The target is a DUF2147 domain-containing protein from Pararhodobacter, possibly just one domain of it: MKNLYVAISVLALSASAAWADPAEGRWSTQPDDNGNTGVVTISMCGNTLCGVLGQPRDASGNPMESENTGRRIVWDMEPRGSGQYRGGRIWAPDRDQEYRATMDLAGDRLTVSGCFLVICREQVWTRID

The starting design is a 63-residue helical minibinder: GMSPEEIIDKLLSQDTDGYTFEELLSNLLWLSGVESEEEKEEYRKILKKKLKKKRKKKKKKKQ

Here is the predicted structure of the unmutated complex.
Amino acid sequence: MKNLYVAISVLALSASAAWADPAEGRWSTQPDDNGNTGVVTISMCGNTLCGVLGQPRDASGNPMESENTGRRIVWDMEPRGSGQYRGGRIWAPDRDQEYRATMDLAGDRLTVSGCFLVICREQVWTRID
Amino acid sequence: GMSPEEIIDKLLSQDTDGYTFEELLSNLLWLSGVESEEEKEEYRKILKKKLKKKRKKKKKKKQ
């Protein structure tokens, strides 16, 4: 039994290290009319991606107080390859409303779409790190 | 861009039975980026008329 385990480890299990998804990291949301931005930390939560809202920033880049800091606002986001993420959900704080969500990654830009039925709205989030 | 009528027609092509008028309107306004009170009232009027018509047609089919 020990010898078989060692052989398997040499071949397949060299890739057992957890791989970060390219969409993981901290993202700045699209500025609102006052120049305020949100910060979203995207990470793997099981086999899908989640996003947790951090402290928002004002137009000068200073942190702001928010009752929504620490809330999960993106979840169930499934990697589909080629920078595509589908099947997710997003929570919009200003409406207290949940929407179907998708993401499309291109370099340091993440196009995030929220949809109600077939009506969708896009925002572009930019990578912080 | 799509006109308010076109957007609302697209929305109402879906199954809307589980939603109230206000739920449909609230989501429509937010996702369309509508902010002015004048535009909000335009969307409200169009949705009200078209949803009422859709639900009357659906009641006739169920009979």

The site on the target has a greasy stretch made of Phe116, Leu117, Val118 and Ile119. Alongside lie Ala92, Gln97, Tyr99, Gly114, Cys115, Cys120 and Arg121 on strands, Asp94 and Arg95 in a helix, and Asp33 on a loop. Apart from Asp33, every residue numbered below 64 here is the binder's.

All structures and binding outcomes that follow are computed, not measured. Each mutant is made from, and compared with, the working design, which is the best so far and at first the starting sequence.

Is the interaction with the target likely to be reinforced by asparagine in place of Leu24?

Result: No, it is likely to be badly undermined. Leu24, on the binder's second helix, rests against the target's Phe116, whereas the mutant has no reliable docked structure. A polar amide is probably a poor partner for that aromatic ring.

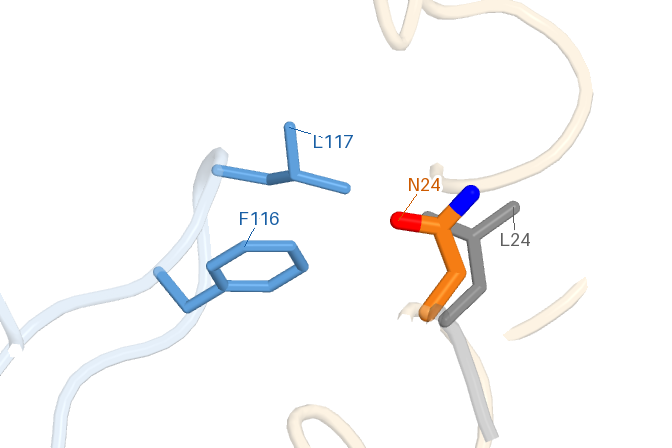
Asparagine in place of Leu24 near the target's Phe116 and Leu117, with the old side chain gray, the new one orange and target residues blue. In every panel, a dashed line is a polar contact in that particular model; the text counts only contacts that most of the models share.

How would you describe the impact on binding of phenylalanine in place of Tyr19 and leucine in place of Asn27?

Result: Strongly negative, most likely. Tyr19, in the loop between the first two helices, lies against the target's Phe116 and Leu117, while Asn27 on helix 2 touches Phe116 and hydrogen-bonds to Tyr99. Leucine cannot make that bond, which may be why the model finds no convincing placement, though Tyr19 loses its hydroxyl too.

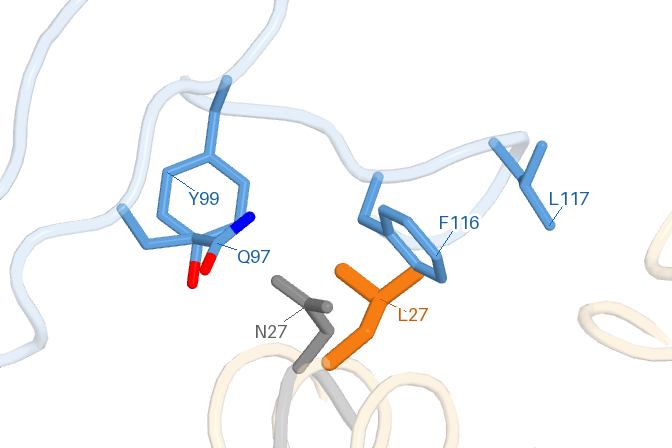
Leucine in place of Asn27, laid onto the earlier design's pose, with the target's Gln97, Tyr99, Phe116 and Leu117.

Which is predicted to bind more strongly, the working design or a mutant with valine in place of Gln14, leucine in place of Asn27 and phenylalanine in place of Trp30?

Result: The working design, by a wide predicted margin. Gln14 in the loop covers the target's Leu117 and Val118. Trp30 on helix 2 meets Ala92, Arg95 and Tyr99, with a hydrogen bond to Asp94 and a backbone one to Arg121. All three replacements remove hydrogen-bonding groups, and the mutant's position on the target becomes uncertain.

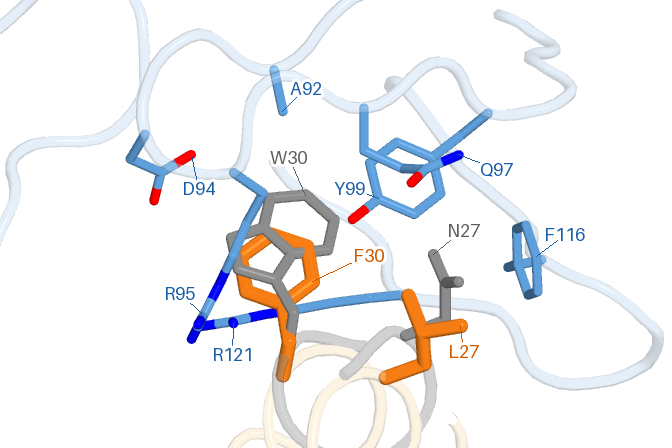
Phenylalanine in place of Trp30 and leucine in place of Asn27, with target residues including Asp94, Arg95 and Tyr99.

Are glycine in place of Ile7, tyrosine in place of Lys10 and glutamine in place of Leu31 likely to reinforce the interaction?

Result: No, they probably weaken it severely. On helix 1, Ile7 grazes the target's Ile119 and Lys10 leans on Val118 and Ile119. Leu31 on helix 2 nestles among Tyr99, Phe116, Ile119 and Arg121. No dependable complex emerges, perhaps because glutamine is too polar for that pocket or because glycine loosens the first helix.

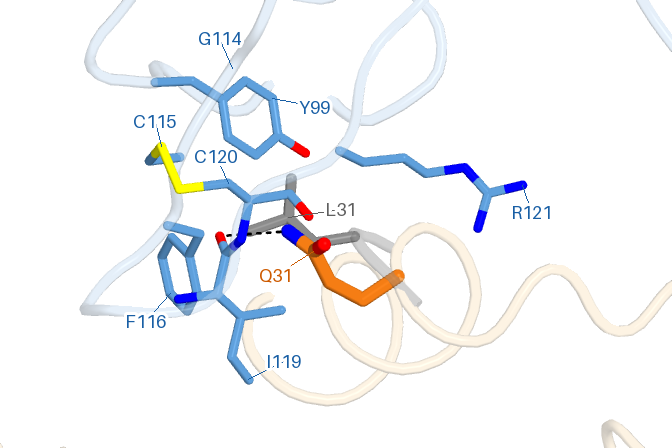
Glutamine in place of Leu31, with target residues including Tyr99, Phe116, Ile119 and Arg121.

What is the impact of phenylalanine in place of Ile7, valine in place of Thr16 and aspartate in place of Ser26?

Result: Negative, most likely. Before and after, these positions only skim the target, at Ile119, Leu117 and Arg95 respectively. Asp26 also brushes Tyr99 but forms no salt bridge with Arg95. Elsewhere, Trp30 and Leu31 pick up contacts, but Leu31 leaves Tyr99 and the binder's Leu11 leaves Leu117 and Ile119, which may be the greater cost.

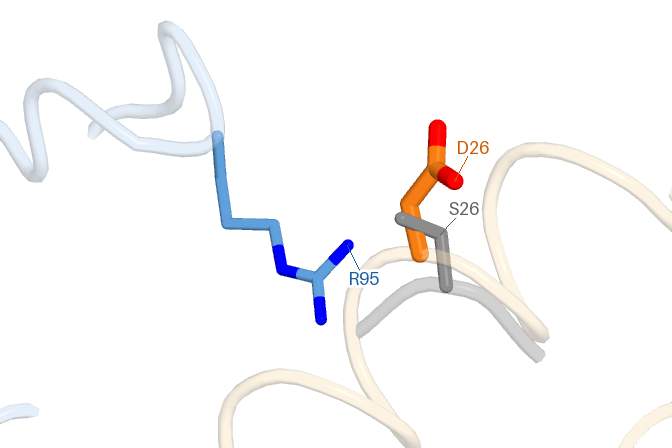
Aspartate in place of Ser26 beside the target's Arg95.

How does a mutant with leucine in place of Asp15, methionine in place of Tyr19 and alanine in place of Leu24 rank against the working design?

Result: The working design is expected to bind more strongly. Position 15 stays peripheral and Ala24 still reaches the target's Phe116, but Met19 keeps only Phe116 and gives up Leu117. Lys10 and Leu11 also lose part of their hold on the greasy stretch, and new contacts from Leu28 and Leu31 apparently do not compensate.

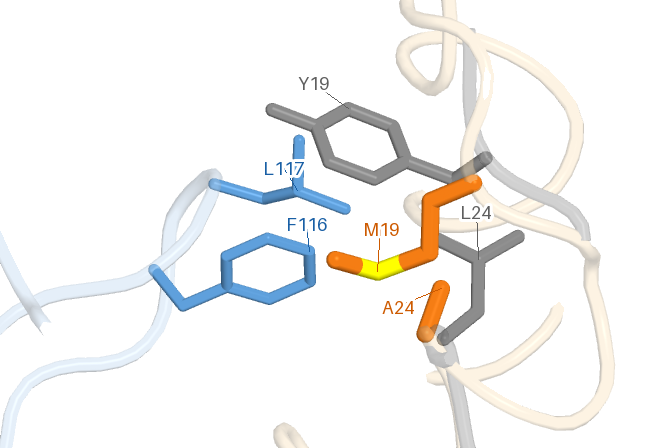
Methionine in place of Tyr19 and alanine in place of Leu24, with the target's Phe116 and Leu117.

Is the interaction likely to be reinforced by alanine in place of both Phe21 and Lys56?

Result: No, it is likely left about as it is. Neither position 21 on helix 2 nor position 56 on helix 3 keeps in touch with the target, before or after, so trimming them takes nothing from the interface. The mutations are not kept.

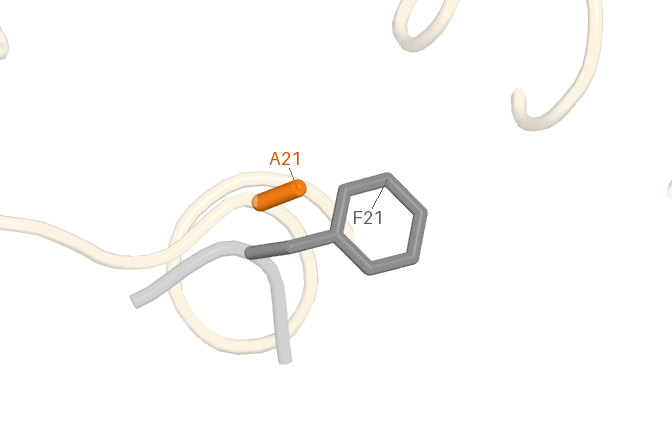
Alanine in place of Phe21, with no target residue close enough to be drawn.

How would you describe the impact of alanine in place of Pro4 and lysine in place of Glu35?

Result: Positive, most likely. Glu35, in the loop after helix 2, puts a negative charge near the target's Asp33, whereas Lys35 lies against it and forms a salt bridge. Position 4 stays clear of the target, so turning repulsion into attraction is the likelier cause, although it is not tested alone. Both mutations enter the working design.

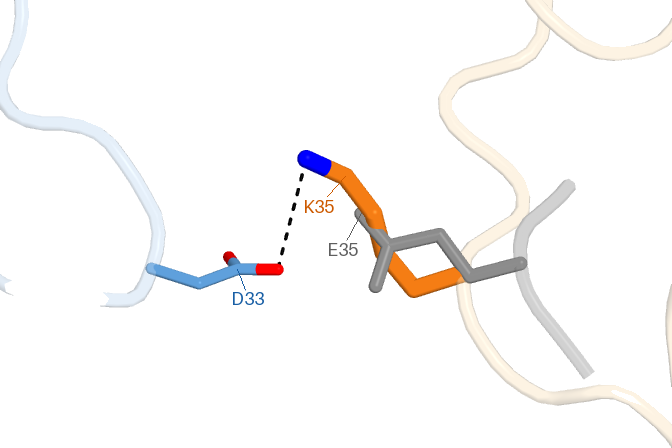
Lysine in place of Glu35 beside the target's Asp33.

Rank histidine in place of Leu24 against the working design: which is expected to bind more strongly?

Result: The working design appears far stronger in the prediction. Leucine's contact with the target's Phe116 gives way to a complex the model cannot place with confidence. Histidine is aromatic but also polar, and together with the asparagine mutant it suggests that this spot needs a nonpolar side chain.

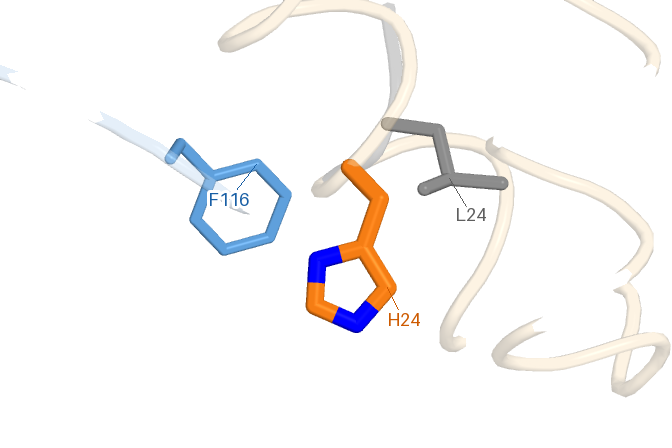
Histidine in place of Leu24 beside the target's Phe116.

Is binding likely to be reinforced by isoleucine in place of Leu24, glutamine in place of Ser26 and tyrosine in place of Leu29?

Result: No, a steep decline is predicted. Gln26 gains a backbone hydrogen bond to the target's Arg95 and Tyr29 comes just within its reach, but Ile24 hardly meets Phe116. Leu31 trades Tyr99 and Arg121 for Cys120. Isoleucine branches closer to the backbone than leucine, so shape may matter at position 24 as well as greasiness.

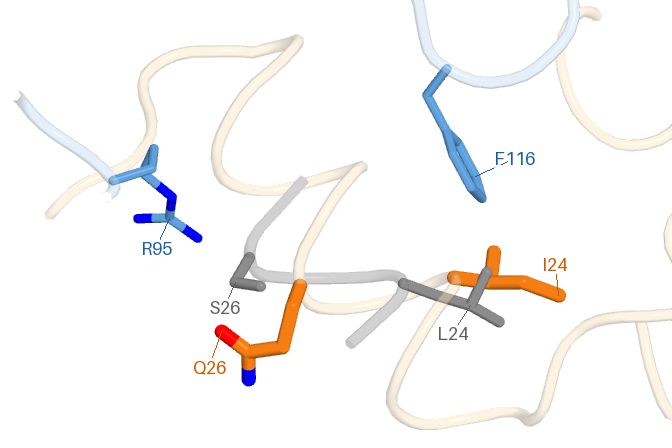
Glutamine in place of Ser26 and isoleucine in place of Leu24, with the target's Arg95 and Phe116.

What impact do methionine in place of Gln14 and lysine in place of Asn27 have?

Result: A very negative one, most likely. With Gln14's contacts to the target's Leu117 and Val118 and Asn27's to Tyr99 and Phe116 both disturbed, no trustworthy binding arrangement remains. Lysine can donate hydrogen bonds, but may be too long and charged to stand in for the compact amide.

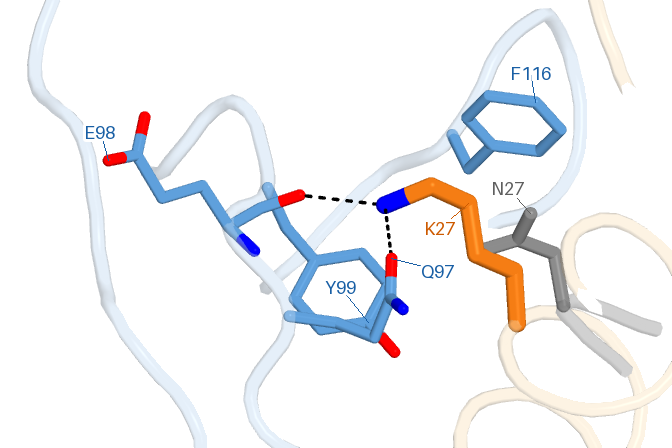
Lysine in place of Asn27, with the target's Gln97, Glu98, Tyr99 and Phe116.

Which has the stronger modelled binding, the working design or a mutant with leucine in place of Ile7, tyrosine in place of Leu31 and glutamate in place of Lys35?

Result: The working design is predicted to be much stronger. Leu7 preserves the contact with the target's Ile119. Tyr31, however, holds just Ile119 and Cys120, losing Tyr99, Phe116 and Arg121, as if its rigid ring fits the pocket poorly. Glu35 also swaps the salt bridge to Asp33 for the original repulsion.

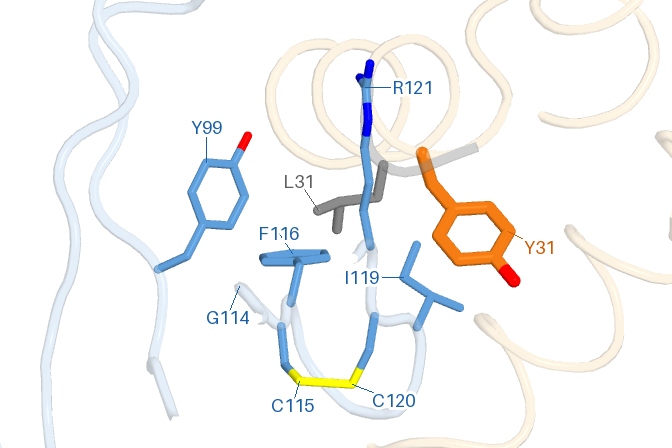
Tyrosine in place of Leu31, with target residues including Tyr99, Phe116, Ile119 and Cys120.

Are phenylalanine in place of Tyr19, methionine in place of Leu24 and glutamate in place of Lys35 likely to reinforce the interaction?

Result: No, they likely undermine it. Phe19 still covers the target's Phe116 and Leu117, and Met24 still meets Phe116. The visible loss is the salt bridge to Asp33, which again points to the charge at position 35. Since Phe19 docks here, Leu27 looks the likelier culprit in their earlier pairing.

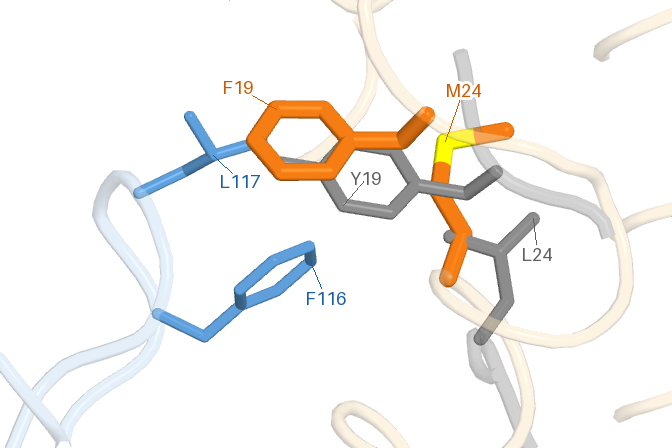
Phenylalanine in place of Tyr19 and methionine in place of Leu24, with the target's Phe116 and Leu117.

How would you describe the impact of methionine in place of Leu31?

Result: Positive, most likely. Met31 retains leucine's contacts with the target's Tyr99, Phe116, Ile119 and Arg121 and extends to Gly114, Cys115 and Cys120, while Trp30 settles against Arg121. A longer, flexible, nonpolar chain seems to fill the pocket more completely. This single mutation joins the working design.

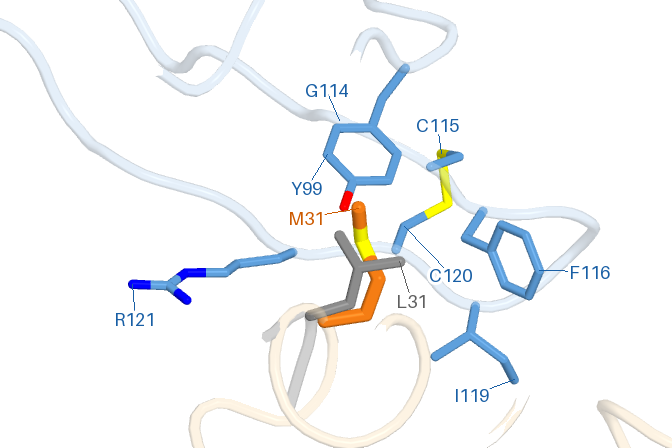
Methionine in place of Leu31, with target residues including Gly114, Cys115, Phe116 and Cys120.

How does a mutant with phenylalanine in place of Ile7, alanine in place of Tyr19 and lysine in place of Ser26 rank?

Result: The working design looks far stronger in the prediction. By now Ile7 sits against the target's Ile119 and Ser26 hydrogen-bonds to Arg95, but the mutant has no credible docking. Alanine removes the ring covering Phe116 and Leu117, and lysine brings a positive charge toward Arg95, so either could be responsible.

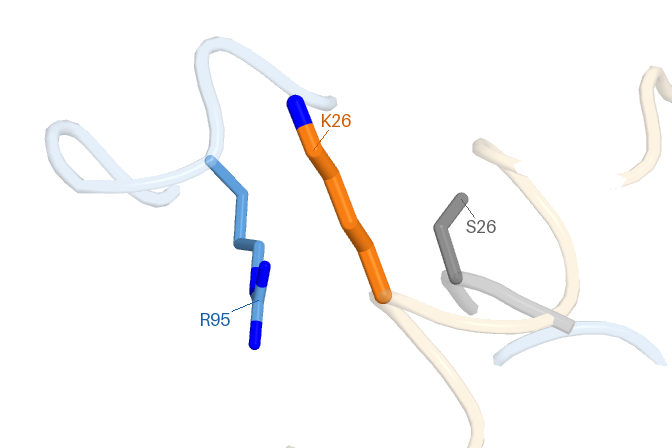
Lysine in place of Ser26 beside the target's Arg95.

Is the interaction likely to be reinforced by arginine in place of Ile7, threonine in place of Ser13 and tyrosine in place of Trp30?

Result: Yes, it is likely reinforced. Tyr30 gives up tryptophan's packing with the target's Ala92 and Arg121, but keeps Asp94, Arg95, Tyr99 and the backbone bond to Arg121. It also hydrogen-bonds to Asp94, which tryptophan has stopped doing in the working design. Arg7 only grazes Ile119, Leu28 now meets it, and position 13 stays off the interface. The bond to Asp94 is a plausible cause, though not isolated, and all three mutations are carried forward.

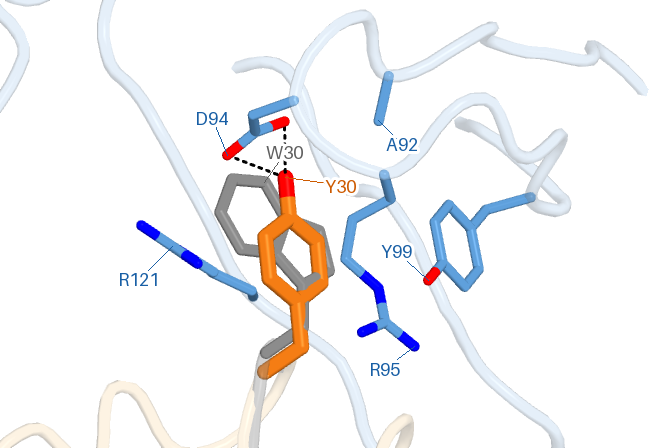
Tyrosine in place of Trp30, with the target's Ala92, Asp94, Arg95, Tyr99 and Arg121.

What is the impact of isoleucine in place of Leu24 and leucine in place of Asn27?

Result: Sharply negative, most likely. Asn27 now hydrogen-bonds to the target's Arg95, Gln97 and Tyr99, whereas Leu27 merely rests on Tyr99 and Phe116. Ile24 again draws back from Phe116, Tyr19 loses Leu117, and Met31 loses Cys120. Greasy contact appears to be a poor exchange for that polar network, though isoleucine may share the blame.

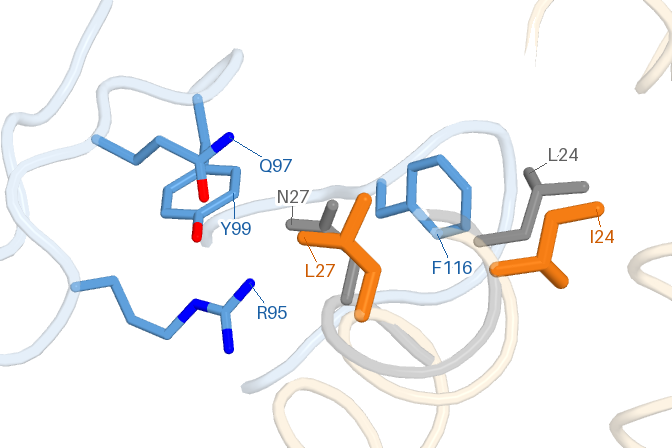
Leucine in place of Asn27 and isoleucine in place of Leu24, with the target's Arg95, Gln97, Tyr99 and Phe116.

The best design overall carries Ala4, Arg7, Thr13, Tyr30, Met31 and Lys35. Its modelled interface is confident, and it is predicted to bind far better than the starting design.

Its sequence is: GMSAEERIDKLLTQDTDGYTFEELLSNLLYMSGVKSEEEKEEYRKILKKKLKKKRKKKKKKKQ

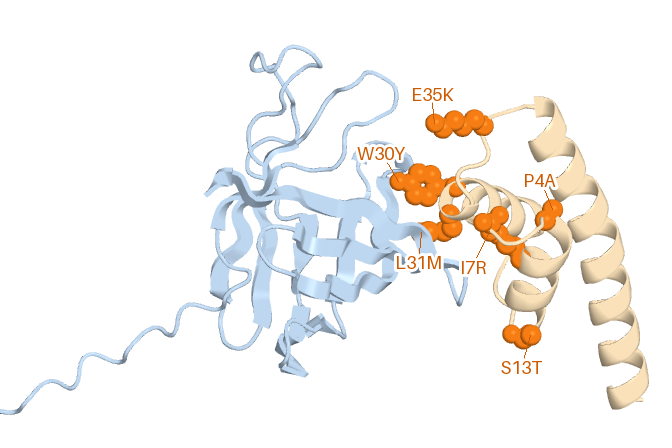
The whole final complex, with the target pale blue, the binder pale orange and side chains that differ from the start as orange spheres.

So what does this target want? The predictions favor broad coverage of its greasy stretch, supplied by the binder's Lys10, Leu11, Gln14, Leu28, a ring at position 19 and above all Leu24 against Phe116. They favor a flexible methionine at 31 to fill the neighboring pocket. On the polar side, the favored designs have Ser26 and Asn27 bonding to the target's Arg95 region, a hydrogen-bonding aromatic at 30 facing Asp94, and a positive charge at 35 opposite Asp33.

The same predictions argue against polar residues at 24 and against an acid at 35. With less certainty, since these come in combinations, they also discourage isoleucine at 24, leucine or lysine at 27, glutamine or tyrosine at 31, and removing the ring at 19.